Target, a DUF4065 domain-containing protein from Bacillota: MSKQYTAMDIANYFIHYNNYRRMENGDDLISNNKMQRLLYYAQGAMLALKNKKLFDDDICAFHYGPAVESVYNEFSKYDAGINKRINNDDLVIDDKTASLLEKVYETFGQFSAGKLTEMSQKEKPFIQTAKCQVIDCKKIKKYFKKHYIEREKE

Starting design, a 65-residue minibinder: SEKERILKDLRERRRLIRVFINMNKFMLKNKAGNDITMRALAIQSIAKLRKELKAVKEAMEVVRS

This is the structural model for those sequences.
């Protein structure tokens, strides 16, 4: 059936792609806060495009922005950016999902963690969620479908 | 039905590209404000995605014969 990933599986793919982008484009390392925003936007994109979760881990409305707490805590040990080594066992993402994640990275990863935090904090899913509570995936899906999905007009 | 599989894959790629064009348009219109760098990056991303979209549409025409 369709493969269900953890948020850490997705984070490892973003780190893998970032390593490629650093070689090809001179991208900076992903900070812990930027990783959390990428996970939020990736989940939203999957919900809107495929009507399913990319990962089952909850995204919570923390004061520093939407985040997956377990992933945030894991990467708290990195100061200047996540330079985690990615092994083949960490790379479990299928080709179609990888294509989605690469587009999420290219679209949102070009902005600072601060800009992404500002953007996500002003969006209805975050605004309508009490501090430190789980952001309802139905709210995320509705917002992304309304604002980010191209309207089939012509 | 190899032809049908290829067309299905191309339609999925087309939808993905359209979604990300719209994401960049939404950010440009509603999030960038006076941030010149964010505006320039979004415009550049839209241009790249439009080129990809054209390529996918052309590939679909070839497959349909």
């Amino acid at each position: 059936m369709s493969k269900q990933y953890t948020a850490m599986d997705i984070a490892n793919y973003f780190i893998h792609y970032n390593n490629y982008r650093r070689m090809e484009n001179g991208d900076d390392l992903i900070s812990n806060n930027k990783m959390q925003r990428l996970l939020y936007y990736a989940q939203g994109a999957m919900l809107a495009l495929k009507n399913k979760k990319l990962f089952d881990d909850d995204i919570c409305a923390f004061h520093y922005g939407p985040a997956v707490e377990s992933v945030y805590n894991e990467f708290s040990k990195y100061d200047a950016g996540i330079n985690k080594r990615i092994n083949n066992d960490d790379l479990v993402i299928d080709d179609k999902t990888a294509s989605l994640l690469e587009k999420v990275y290219e679209t949102f990863g070009q902005f600072s963690a601060g800009k992404l935090t500002e953007m996500s904090q002003k969006e209805k899913p975050f605004i309508q969620t009490a501090k430190c509570q789980v952001i309802d995936c139905k709210k995320i899906k509705k917002y992304f479908k309304k604002h980010y999905i191209e309207r089939e007009k012509e | 039905s190899e032809k049908e599989r290829i067309l299905k894959d191309l339609r999925e790629r087309r939808r993905l590209i359209r979604v990300f064009i719209n994401m960049n348009k939404f950010m440009l219109k509603n999030k960038a404000g006076n941030d010149i760098t964010m505006r320039a990056l979004a415009i550049q991303s839209i241009a790249k995605l439009r080129k990809e979209l054209k390529a996918v549409k052309e590939a679909m025409e070839v497959v349909r014969s």

The site is a mostly helical, hydrophobic surface with charged edges. Binder helix 1 runs past target Leu100, Lys103 and Val104, past target Leu49, Tyr148 and Ile149, and on to target Phe108 and Met119. Helix 2 lies against target Gln110 and Phe111 and also reaches Lys103. Salt bridges to target Lys96, Lys103, Lys115 and Glu123 border the interface.

All structures and binding changes here are computed by a model, not measured. Each step applies one or more replacements to the baseline, meaning the best design so far.

Step 1 is L41E, in helix 2, where the leucine rests against target Gln110 and Phe111. In silico, affinity declines relative to the baseline. Glu41 keeps Gln110 but loses Phe111, and binder Asn22 loses its hydrogen bonds to the backbone of target Tyr148 and Ile149. A negative charge may be poorly accommodated beside this aromatic patch.

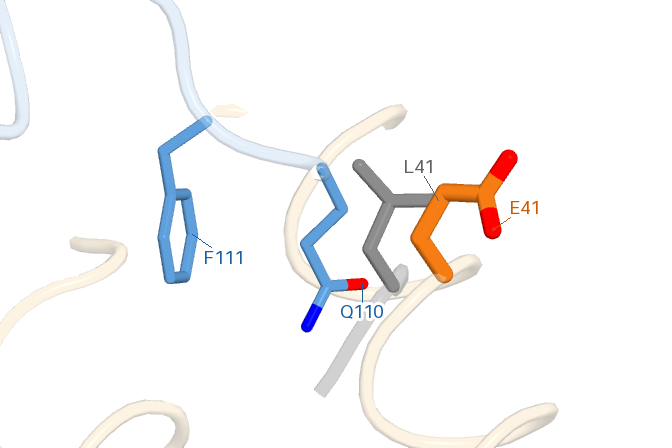
L41E beside target Gln110 and Phe111, with the old side chain gray, the new one orange and target residues blue. Here and below, any dashes link polar atoms that lie close in one sampled model; the text follows the consensus of the predictions, so the two can differ.

Step 2, F20M, replaces a helix 1 ring that sits among target Leu100, Lys103, Val104 and Thr107. The variant is predicted to associate far less readily than the baseline. Of those partners, Met20 retains only Lys103. Methionine is hydrophobic too, but its thin, flexible chain probably cannot cover the surface that a flat ring does.

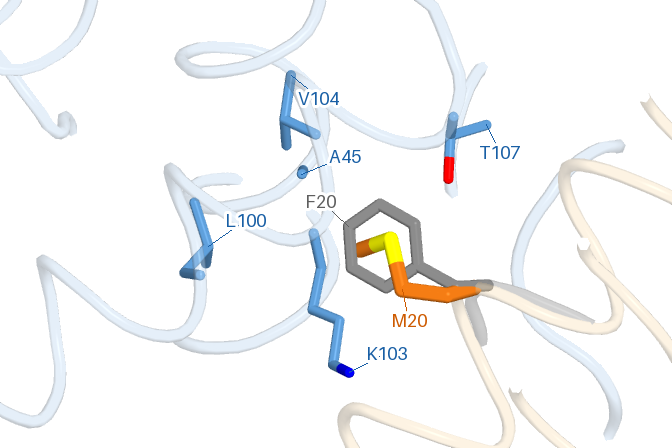
F20M with target Leu100, Lys103, Val104 and Thr107.

Step 3, F20N, puts a small amide in place of the same ring, facing the target helix from Leu100 to Thr107. In the model, this severely impairs binding. No reliable placement emerges, so there are no new contacts to read, though a short polar group is a plausible mismatch for a largely nonpolar patch.

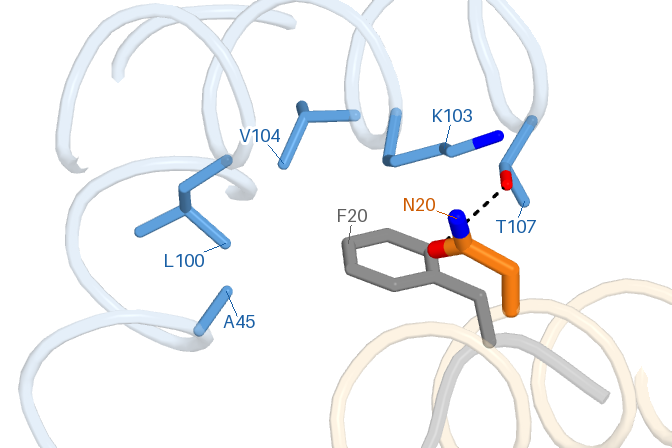
F20N with target Leu100, Lys103, Val104 and Thr107.

Step 4 is V19Q/F20V. Binder Val19 touches target Leu49 and Ile149, next to the patch that Phe20 covers. The double variant is computed to be a much weaker binder. Gln19 keeps the valine's partners and adds a hydrogen bond to the backbone of target Glu150, while Val20 reaches only Lys103. Losing the ring could account for the drop, as in the earlier steps, but the two replacements are not separated.

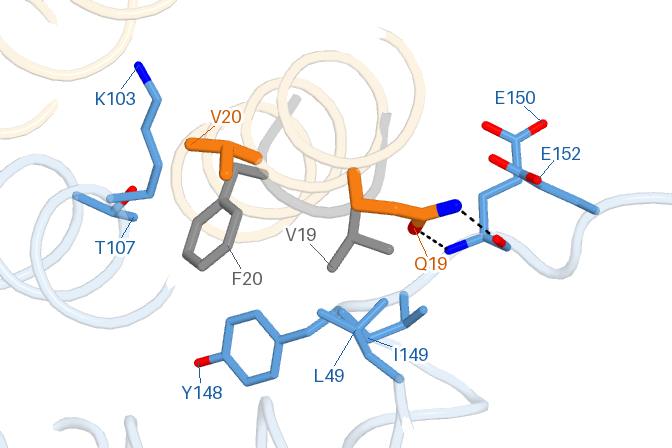
V19Q/F20V with target Leu49, Lys103, Ile149 and Glu150.

Step 5, L49S, changes the binder's own Leu49, a helix 2 residue that leans on target Lys103. Modelled in complex, the variant appears to bind far more weakly. Ser49 only grazes the lysine, and the hydrogen bond from binder Ser45 to target Gln110 disappears. Leucine likely suits the long hydrocarbon stem of lysine better than a small hydroxyl side chain does.

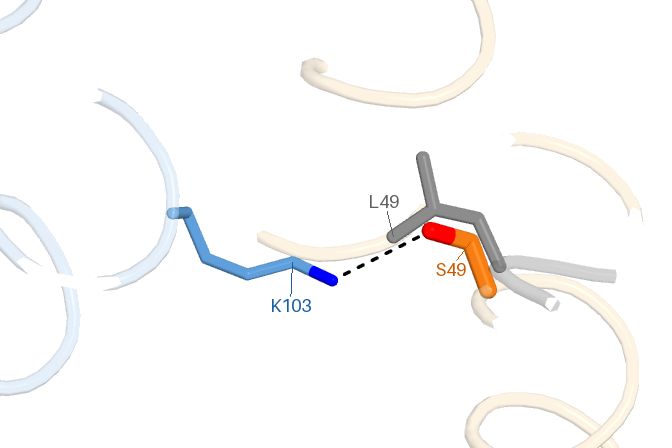
Binder replacement L49S beside target Lys103.

Step 6, F20L, exchanges the ring lying on target Leu100, Lys103, Val104 and Thr107 for a branched aliphatic group. Computed affinity falls far below the baseline. The model cannot settle on a pose, leaving the structural cause open, but hydrophobicity alone seems insufficient at this position.

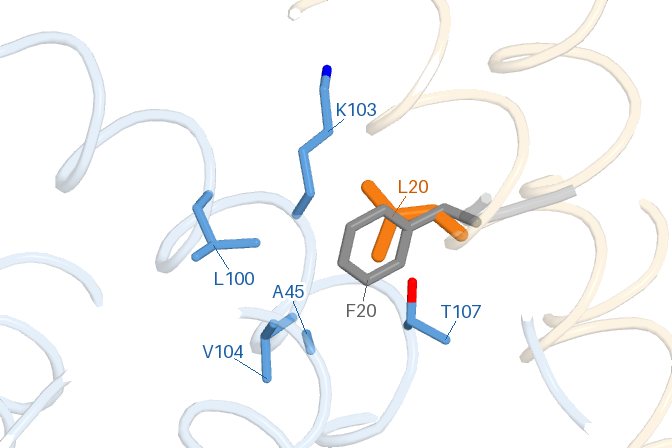
F20L with target Leu100, Lys103, Val104 and Thr107.

Step 7, L49A, trims the binder leucine that meets target Lys103 to a methyl group. The variant is expected to associate much less readily. Ala49 has no lasting contact with the target, and binder Phe20 loses target Leu100. Since alanine is nonpolar and favors helices, missing bulk is the likelier problem both here and with serine.

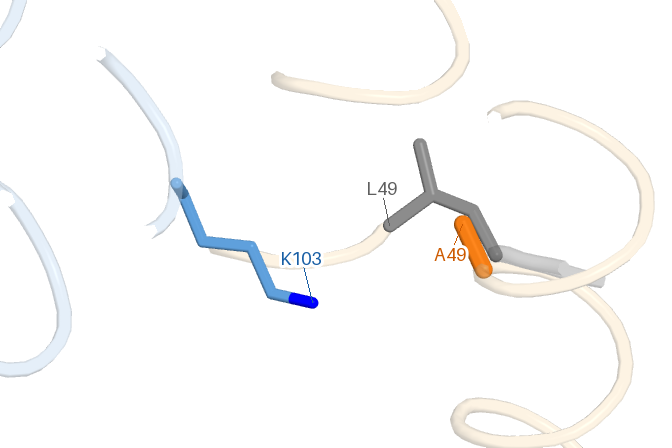
Binder replacement L49A beside target Lys103.

Step 8, F20Y, adds a hydroxyl to the ring that contacts target Leu100, Lys103, Val104 and Thr107. The replacement is predicted to impair binding severely. Its placement is too uncertain to describe. One possibility is that the tip of the ring has no room for an extra polar group.

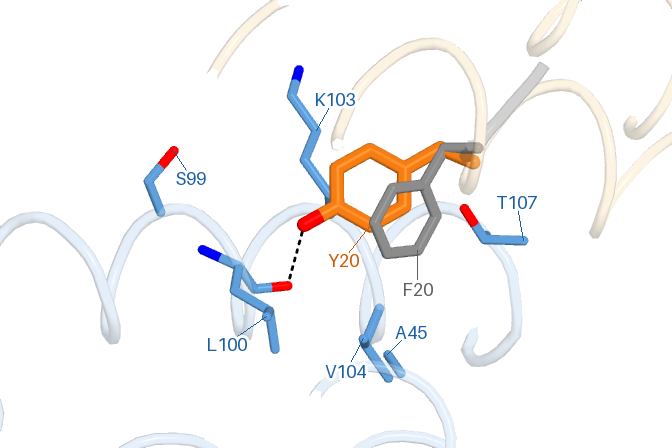
F20Y with target Ser99, Leu100, Lys103, Val104 and Thr107.

Step 9, R18A, removes a helix 1 arginine that lies against target Glu150. By the model's estimate, the variant is about as effective a binder as the baseline, and it is not carried forward. Ala18 hardly reaches Glu150, and binder Asn22 loses its contacts with target Ile149. These interactions apparently contribute little.

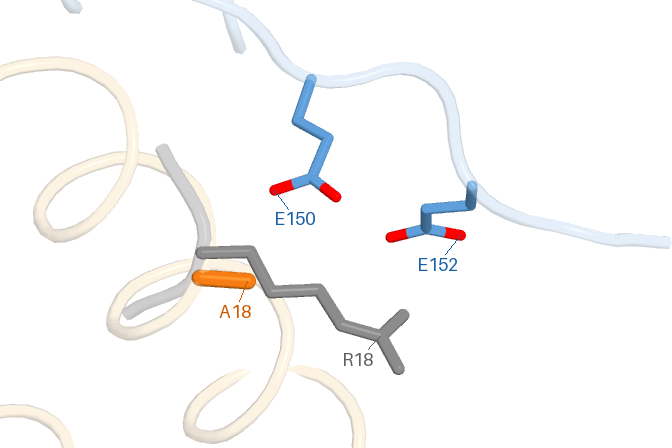
R18A with target Glu150 and Glu152.

Step 10 is V19F/L41Q. Binder Val19 touches target Leu49 and Ile149, and binder Leu41 touches target Gln110 and Phe111. In the modelled complex the variant appears to bind more strongly, and it becomes the baseline. Phe19 keeps the valine's partners and adds target Ala45, Ala48 and Tyr148. Gln41 holds only Gln110, while binder Phe20 gives up target Leu100 and Thr107. Fuller occupation of a hydrophobic hollow by Phe19 is a plausible reason, although neither replacement is tested alone.

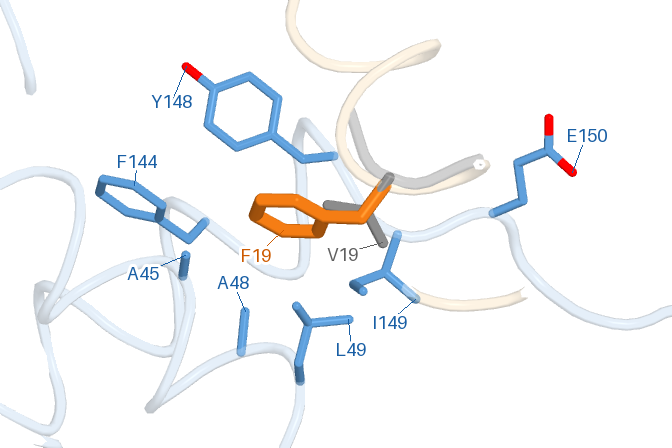
V19F with target Ala45, Ala48, Leu49, Tyr148 and Ile149.

Step 11 applies L49A to this new baseline, where binder Leu49 still rests on target Lys103. In silico, affinity drops steeply. Ala49 again has no stable partner, and this time no other contact changes. That is a large effect for so small a contact, so the leucine may also brace the binder's helices against each other.

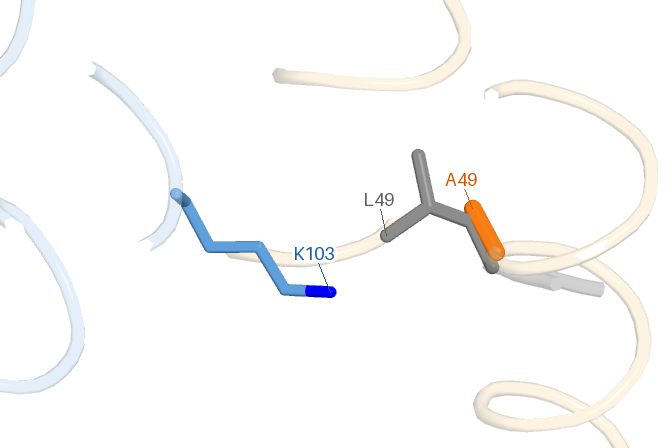
Binder replacement L49A next to target Lys103.

Step 12, Q41P, replaces the glutamine touching target Gln110. The variant is predicted to associate about as readily as the baseline, so Gln41 stays. Pro41 maintains the same contact. Proline often disrupts helices, but may be tolerated here because it sits early in helix 2.

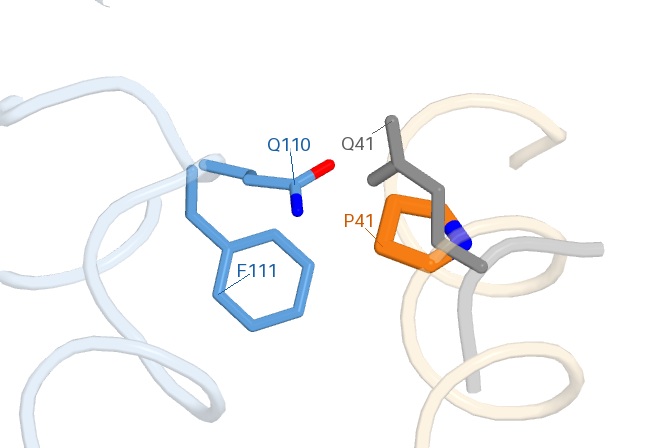
Q41P with target Gln110 and Phe111.

Step 13, K29E, reverses the charge of a residue late in helix 1 that has no persistent target contact. The replacement improves predicted binding and joins the baseline. Glu29 brushes target Arg151 and Lys153. Binder Asn22 now touches Arg151, binder Lys25 comes close to it, and binder Phe26 meets target Glu154. An acid probably complements these basic residues in the target's tail, even without tight contact.

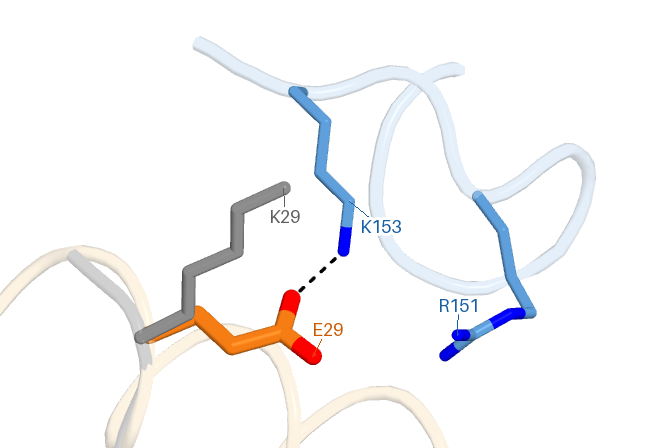
K29E with target Arg151 and Lys153.

Step 14, A42V, enlarges a helix 2 alanine that does not steadily reach the target. The variant is computed to be a stronger binder and becomes the baseline. Val42 settles against target Phe111, while binder Gln41 hydrogen-bonds to the backbone of target Gln110 and binder Ser45 regains its bond to that residue. The added methyl groups seem to close a gap and seat helix 2 more firmly.

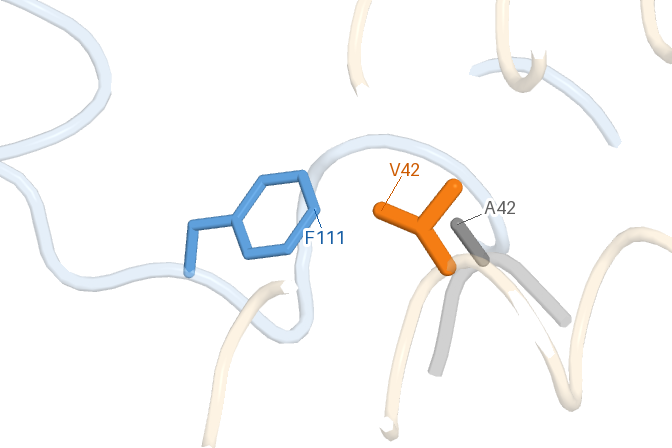
A42V beside target Phe111.

Step 15 returns to F20Y, with binder Phe20 now lying on target Lys103 and Val104. Modelled with the target, the variant looks a far weaker binder. Tyr20 keeps both contacts and adds a hydrogen bond to the backbone of target Leu100, so the contacts do not explain the loss. Burying the hydroxyl may cost more than that bond repays.

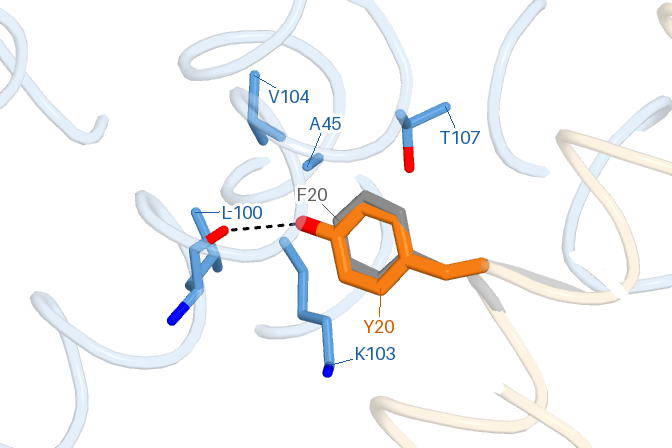
F20Y with target Leu100, Lys103 and Val104.

Step 16, F19V/E29K, restores two starting residues. In the baseline, binder Phe19 lies among target Ala45, Ala48, Leu49, Tyr148 and Ile149, and binder Glu29 now forms a salt bridge with target Arg151. Computed affinity declines. Val19 reaches only target Leu49 and Ile149, and Lys29 has no regular partner. Binder Phe20 recovers target Leu100 and Thr107, apparently without compensating. The result fits steps 10 and 13, but does not show how the loss divides between the replacements.

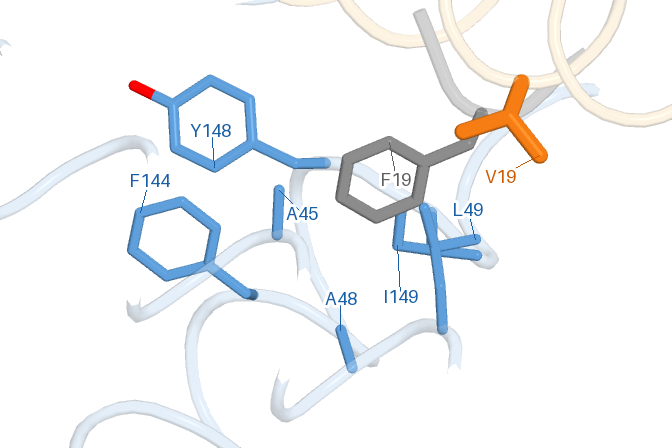
F19V with target Ala45, Ala48, Leu49, Tyr148 and Ile149.

Step 17, F20Y/L49M, changes two binder residues that share target Lys103, with Phe20 also touching Val104. The variant is predicted to associate far less readily than the baseline. Tyr20 again bonds to the backbone of target Leu100, and Met49 only skims Lys103. F20Y alone produces a large predicted loss, so the methionine's own effect cannot be judged.

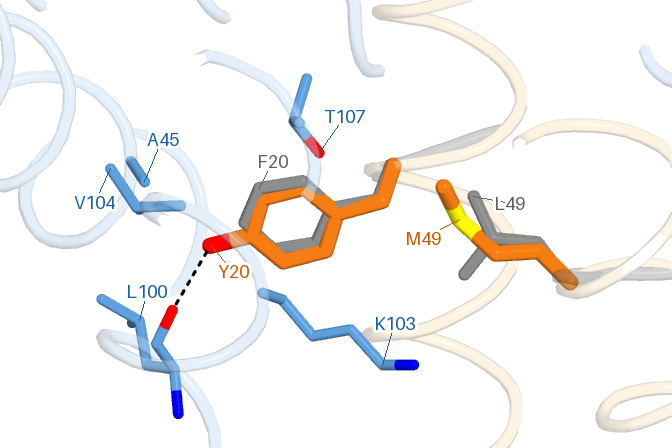
F20Y/L49M with target Leu100, Lys103, Val104 and Thr107.

Step 18, K25H, replaces a helix 1 lysine that lies against target Arg151 despite their like charges. The replacement has essentially no effect on modelled binding, and Lys25 stays. His25 makes only glancing contact with the arginine. Relief of repulsion and loss of packing may cancel, or both may be minor.

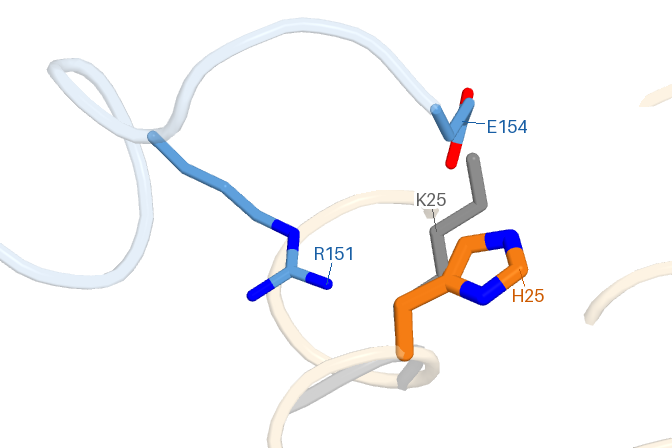
K25H with target Arg151 and Glu154.

The best design overall is the baseline from step 14, V19F/K29E/L41Q/A42V. It is predicted to bind far better than the starting design, and its interface is modelled with confidence.

Final sequence: SEKERILKDLRERRRLIRFFINMNKFMLENKAGNDITMRAQVIQSIAKLRKELKAVKEAMEVVRS

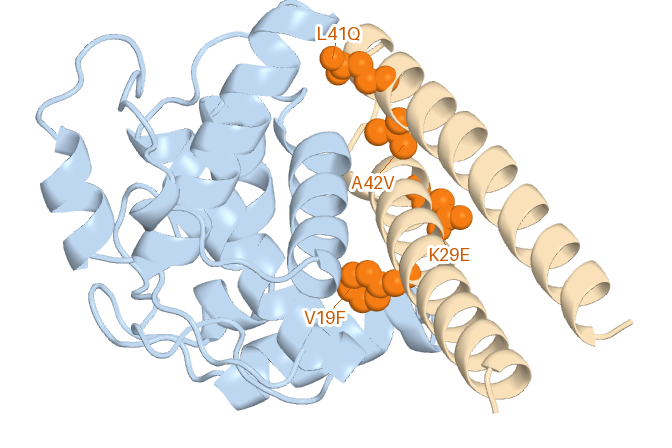
The whole final complex, with the target pale blue, the binder pale orange and side chains that differ from the start as orange spheres.

Against this target, the predictions favor a closely fitted hydrophobic center. Above all, they call for binder Phe20 against target Lys103 and Val104, and binder Leu49 alongside the same lysine. They also favor valine at binder position 42 to reach target Phe111, and an acid at position 29 near target Arg151. An aromatic ring at position 19, between target Ala45, Leu49 and Tyr148, appears useful, though the evidence comes from paired replacements. Binder Leu16, Met23, Phe26, Met27 and Met38 provide further nonpolar contact, and binder Glu12, Asp35 and Glu52 pair with target lysines, but none of these is varied.

The predictions argue against replacing binder Phe20, even with tyrosine, leucine or methionine, and against shrinking binder Leu49 or putting glutamate at position 41. Alanine at 18, histidine at 25 and proline in place of Gln41 leave computed binding about unchanged. An added hydrogen bond is not in itself a predicted gain, particularly when it brings a polar group into the hydrophobic center.